The target is a Marinomonas protein segment made of three ankyrin repeats. The binder, a nanobody numbered sequentially along its chain rather than by an antibody scheme, sits on a site formed by the target's helices and loops.

Target sequence: MSNMNSSSHELQETLNQLTNDYIESEDLGDGHTLLVAACFDNDLDALKIFHKKGVDFTVRNHIGTSTLEACAMNGSIECLSYILENHIVDEMINEQEPMSGFYPAFYAASQNFEDCYNLLKQYGADVNMEGPFDKTASEVLQLIKEQAN

Starting binder: DVQLVESGGGLVQAGGSLRLSCAASGFTLNDLFVYWGRQAPGKGREWVSGIDKIEDDTAYASSVKGRFTISRDNAKNTLYLQMNNLKPEDTALYYCARLGPRDDVDDPSDLFHWGQGTQVTVSS

This is the structural model for those sequences.
Amino acid sequence: MSNMNSSSHELQETLNQLTNDYIESEDLGDGHTLLVAACFDNDLDALKIFHKKGVDFTVRNHIGTSTLEACAMNGSIECLSYILENHIVDEMINEQEPMSGFYPAFYAASQNFEDCYNLLKQYGADVNMEGPFDKTASEVLQLIKEQAN
Amino acid sequence: DVQLVESGGGLVQAGGSLRLSCAASGFTLNDLFVYWGRQAPGKGREWVSGIDKIEDDTAYASSVKGRFTISRDNAKNTLYLQMNNLKPEDTALYYCARLGPRDDVDDPSDLFHWGQGTQVTVSS
Repeated sequence: MSNMNSSSHELQETLNQLTNDYIESEDLGDGHTLLVAACFDNDLDALKIFHKKGVDFTVRNHIGTSTLEACAMNGSIECLSYILENHIVDEMINEQEPMSGFYPAFYAASQNFEDCYNLLKQYGADVNMEGPFDKTASEVLQLIKEQAN
Repeated sequence: DVQLVESGGGLVQAGGSLRLSCAASGFTLNDLFVYWGRQAPGKGREWVSGIDKIEDDTAYASSVKGRFTISRDNAKNTLYLQMNNLKPEDTALYYCARLGPRDDVDDPSDLFHWGQGTQVTVSS
């Protein structure tokens, strides 16, 4: 009992002591940030703390990766659900990453994370938007599924 | 332990040619989305050319189409960019990047990598 509560309290105290600018923008190494890393790692507990603190979820890490893209890239369904259900970054659902031209549903399709793909589509992702390599996310998912058997 | 190391940059006169290489280690280049990007001084990052993992189709930014050729040598685990008819506006730091499948890496942060780049300078 106390160990579980103590661990949760220690995490919350640690994260609450960090500034929002630090969470959004401090380069932890190789361009990663705490905010986007939590999305990438499907760390819902950290993500909820950041949301309650008013962290700006629209901030991309130093590589140019968004919160939605990080969730889609690694199949972080719990973090993705939380962001979408709370309408945290709705305006970004069709944004293309500057370096690659990928958008969140294209990432989910390219990694064969159909649950993330379907959730993004449910919340307004245009899976038929032209993406990189002259393909759409829907075409990519279909082709990837056929190759995976 | 994923690494991408670019080489082959240098100073070249306008109209000249260079071939860039990107040696990969810690993973194999086949069956991945791989691409070249560039960043000119005072400008944003720009996608240049790529090979998709789906049909091995190549694609090019309109600014380089017809002048640049991307290729991959799987035996050498190396990505190439042949740049012909170079122009001063092609001056930039060129880097290669990849998006790997989740199953090929131990750390999820290794799914998305780019190299440190190689400088290309085209004199007028």

The site includes target residues F40, M73, N74, Y107, S110, Q111, V140, L143, I144 and Q147 in helices, and M99, S100, F102, F133 and K135 in loops. All structures and binding effects here are computed, not measured, and may be mistaken. Each candidate makes one edit to the parent, the best binder so far.

## Candidate 1: F33W

In CDR1, F33 rests against target F102, S110 and F133. With F33W, the predicted grip on the target tightens, and this becomes the parent. Tryptophan keeps target S110 and F133, gives up F102 and reaches F106 and V140. Its larger ring probably fills this mostly hydrophobic patch better.

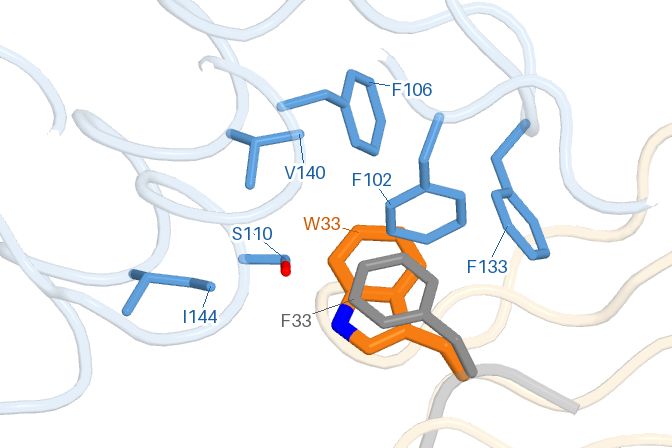
F33W, with the old side chain gray, the new one orange, and target residues including F106, S110, F133 and V140 blue. Here and below, any dashes link polar atoms that lie close in one sampled model; a bond that most other predictions lack is treated as absent in the text.

## Candidate 2: D52E

D52, in CDR2, lies against target F133 and forms a salt bridge with target K135. The D52E binder is predicted to perform like the parent, which stays. Glutamate keeps both contacts, suggesting that either length of acid serves.

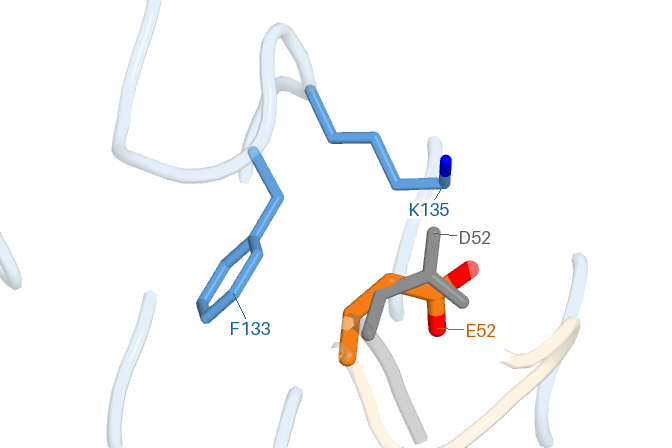
D52E beside target F133 and K135.

## Candidate 3: E55K

This edit reverses the charge of CDR2's E55, another salt bridge partner of target K135. The computed verdict is beneficial, and E55K is carried forward. Lysine only grazes target Q147, while binder R45 gains a hydrogen bond to the backbone of target I63. The local contacts do not explain the gain, though positive charge may suit a target that is acidic overall.

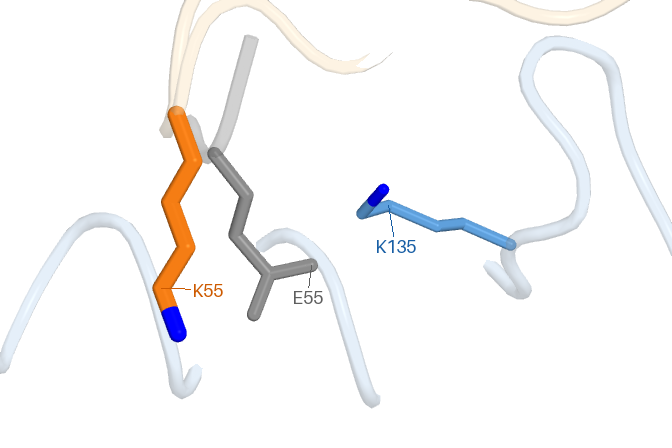
E55K beside target K135.

## Candidate 4: K53T

CDR2's K53 makes only glancing contact with target S110, I144 and Q147. Once K53T is in the sequence, expected affinity is far lower, and the edit is dropped. No reliable bound arrangement emerges. Such light contacts do not account for the loss, but lysine's reach or charge may matter.

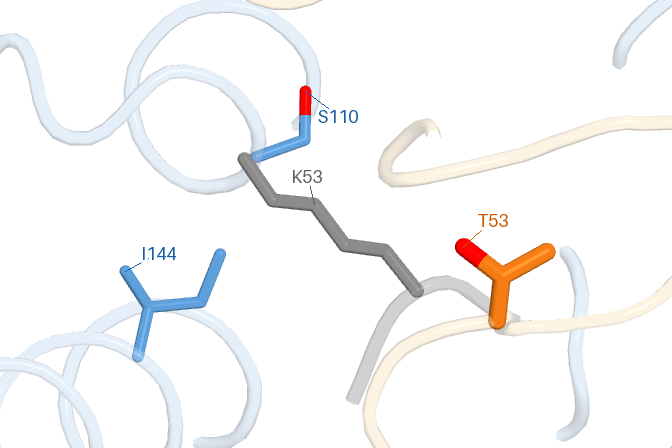
K53T laid onto the parent's pose, with target S110 and I144.

## Candidate 5: V34L

V34, in CDR1, just brushes target F133. V34L is predicted to bind on par with the parent and is not kept. Leucine is equally marginal to the interface, so its extra carbon probably has little to act on.

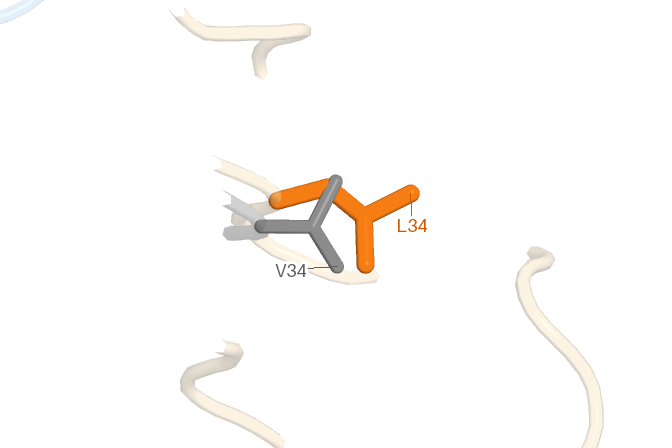
V34L, with no target residue close enough to draw.

## Candidate 6: D57L

D57, in CDR2, has no consistent target contact in the parent. The modelled grip loosens with D57L, so the parent stands. Leucine finds no partner either, and binder P108 and F112 lose contact with target N74 and I63, respectively. The aspartate pairs with target K135 in some other designs, so removing its charge may cost an intermittent attraction.

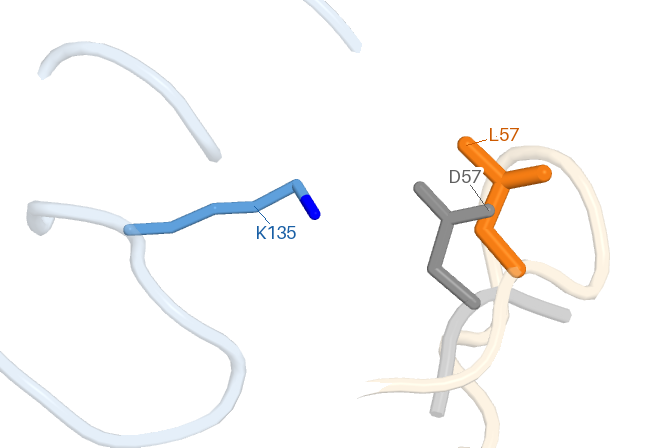
D57L near target K135.

## Candidate 7: G100K

In CDR3, G100 hydrogen bonds through its backbone to target Q111. The G100K binder roughly matches the parent in predicted performance and is set aside. That bond survives, while contacts elsewhere are both gained and lost. A backbone bond needs no particular side chain, which may be why lysine is tolerated in this parent.

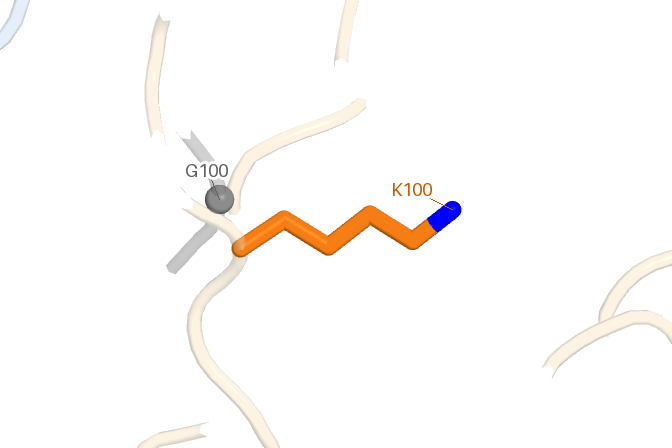
G100K, with no target residue near enough to show.

## Candidate 8: I54T

CDR2's I54 nestles against target K135, L143 and I144, and its backbone hydrogen bonds to target Q147. The prediction for I54T is strongly detrimental, and isoleucine stays. The variant cannot be placed on the target with confidence. Smaller, polar threonine probably covers this greasy helix surface poorly.

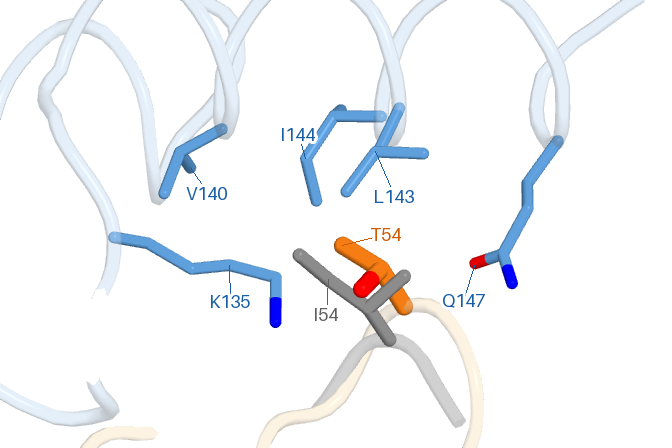
I54T among target K135, V140, L143, I144 and Q147.

## Candidate 9: I54L

The same isoleucine, lying on target K135, L143 and I144, becomes its isomer leucine. With I54L in place, affinity is expected to be about unchanged, and the parent remains. Leucine preserves all three contacts and the backbone bond, suggesting that size and hydrophobicity matter more than branching.

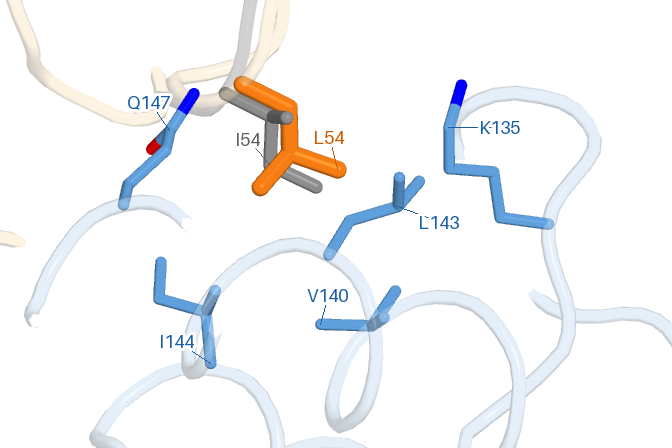
I54L among target K135, V140, L143, I144 and Q147.

## Candidate 10: W33N

Binder W33 presses against target S110, F133 and V140 and hydrogen bonds to the S110 backbone. W33N is predicted to bind far more loosely than the parent and is discarded. There is no dependable complex to inspect. Asparagine can donate a hydrogen bond, but it probably cannot replace the ring's broad packing surface.

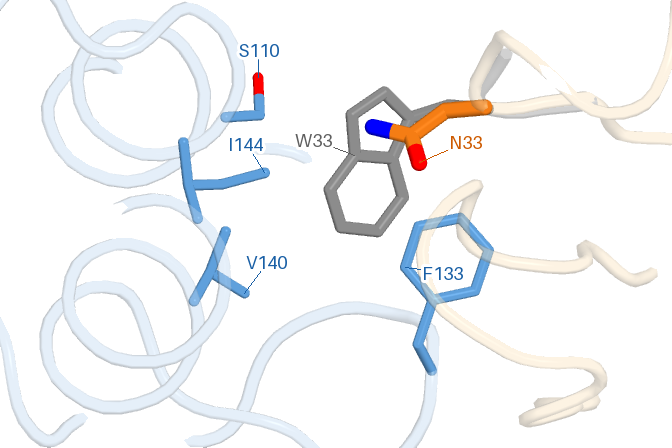
W33N with target S110, F133, V140 and I144.

## Candidate 11: I54F

An aromatic ring replaces binder I54 where it meets target K135, L143 and I144. The computed grip of I54F loosens, and the edit is not kept. Phenylalanine retains those neighbours and leans on target Q147, but the backbone bond to Q147 disappears, as do some contacts elsewhere. The bulkier ring may shift how the binder sits.

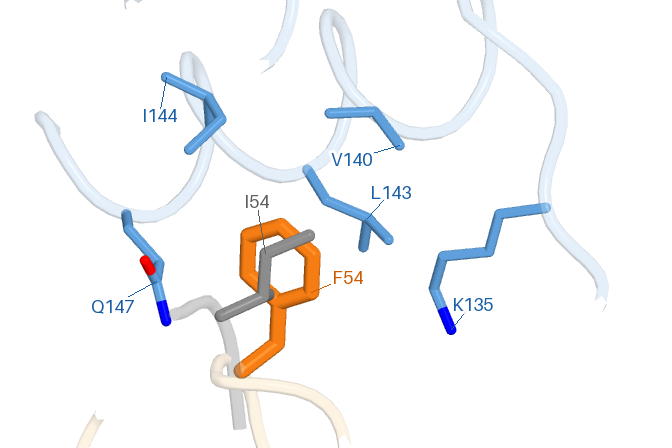
I54F among target K135, V140, L143, I144 and Q147.

## Candidate 12: W33E

Here an acid replaces binder W33, which covers target S110, F133 and V140. The W33E binder is predicted to underperform the parent by a wide margin, so tryptophan stays. No convincing bound pose is found. As with asparagine, lost aromatic packing is the likely cause, and burying a charge may add to the cost.

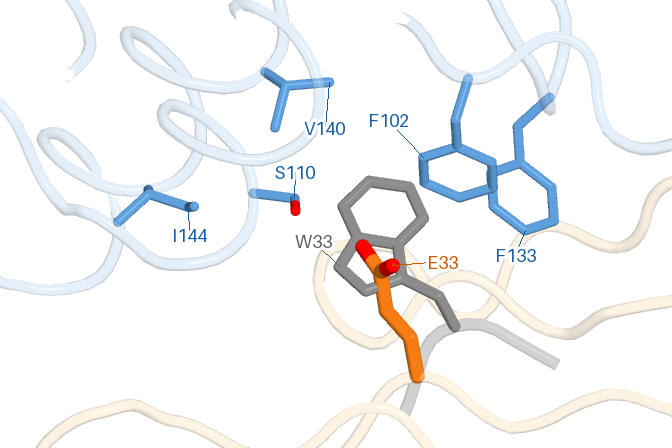
W33E with target F102, S110, F133, V140 and I144.

## Candidate 13: Y35L

Y35, in CDR1, contacts target S100 and F133. The computed verdict on Y35L is strongly beneficial, making it the new parent. Leucine touches only target F133, but in CDR3, F112 gains target S100 and F102, and S109 gains target F40. Contacts with target I63 are lost. Removing the bulky tyrosine may let CDR3 settle into a better fit.

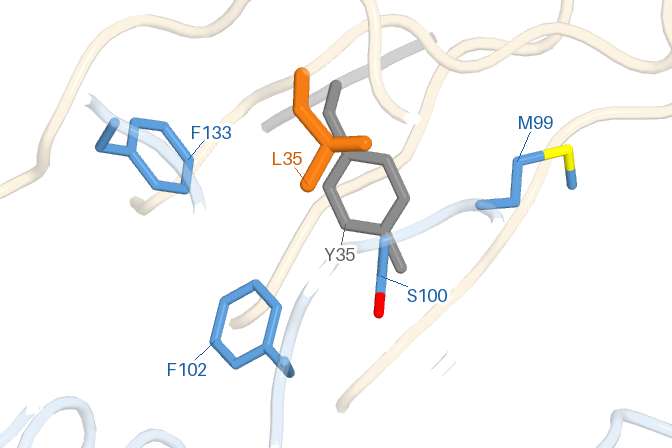
Y35L with target M99, S100, F102 and F133.

## Candidate 14: G100K

G100K returns on the parent carrying L35, where the glycine backbone still bonds to target Q111. Once lysine is in this sequence, predicted affinity is far lower, and glycine stays. The Q111 bond is gone, lysine merely skims target M73, and binder W47 loses its backbone bond to target M99. The resettled CDR3 may lack the room for a side chain that it had in candidate 7.

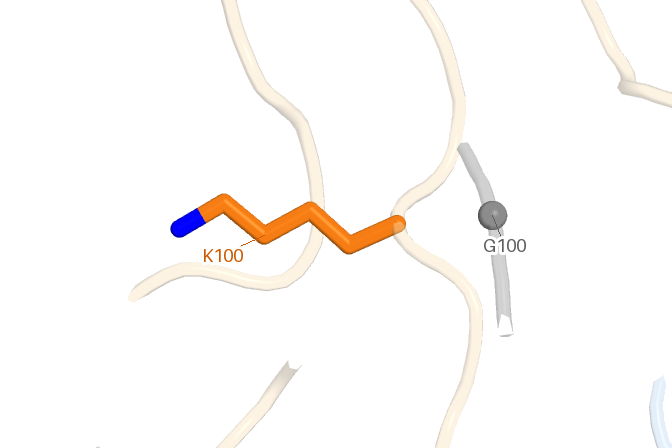
G100K, with the parent laid onto the new pose and no target residue close enough to draw.

## Candidate 15: R102L

CDR3's R102 only lightly touches target N74. R102L is modelled as a much looser binder than the parent and is dropped. Leucine makes no stable target contact, and binder F112 loses target F102. These changes hardly explain so large a fall, although losing a positive charge near an acidic target may contribute.

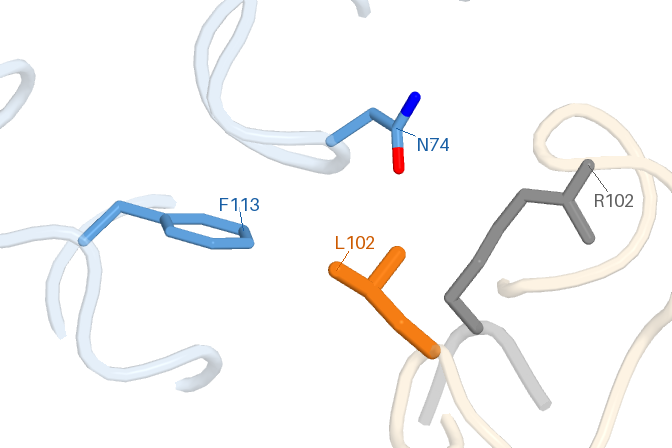
R102L near target N74 and F113.

## Candidate 16: P108H

P108, in CDR3, sits against target F40 and N74. The predicted grip weakens with P108H, and the parent is retained. Histidine keeps target F40 and hydrogen bonds to D41 but leaves N74, while binder S109 loses target H32 and F40. Proline's rigidity may hold the loop in a shape worth more than the new bond.

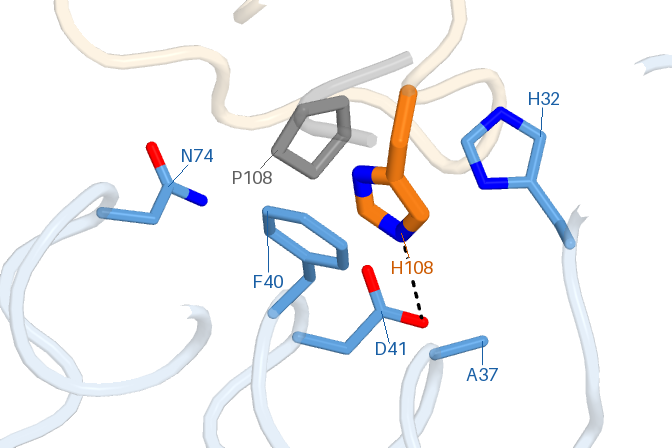
P108H with target H32, A37, F40, D41 and N74.

## The resulting design

The best design is candidate 13, which combines F33W, E55K and Y35L and is predicted to bind far better than the start.

Final binder: DVQLVESGGGLVQAGGSLRLSCAASGFTLNDLWVLWGRQAPGKGREWVSGIDKIKDDTAYASSVKGRFTISRDNAKNTLYLQMNNLKPEDTALYYCARLGPRDDVDDPSDLFHWGQGTQVTVSS

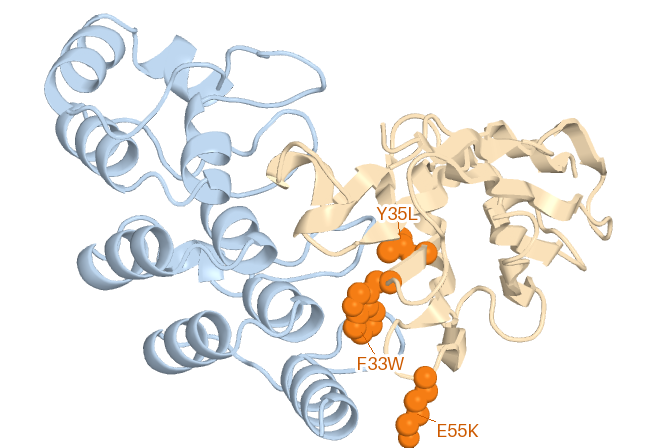
The final complex, with the target pale blue, the binder pale orange and the side chains that differ from the start as orange spheres.

## What the target wants

The predictions favor a large aromatic at binder position 33, with tryptophan the best tried against target S110, F133 and V140. At binder 35 they prefer leucine to tyrosine, and at 54 isoleucine or leucine against target L143 and I144. Either acid at binder 52 pairs with target K135, while 55 does better with lysine than glutamate.

In CDR3, they favor G100 beside target Q111 and P108 against target F40. Binder L99, L111 and F112 cover the area around target M73, and framework R45, W47, Y95 and W114 meet the loop bearing target M99, though no edit tests these positions.

The predictions argue against small polar or acidic residues at binder 33, threonine or phenylalanine at 54, histidine at 108, and lysine at 100 alongside L35. They also favor keeping binder K53, D57 and R102, whose uncharged replacements fare worse even though these residues show little direct contact with the target.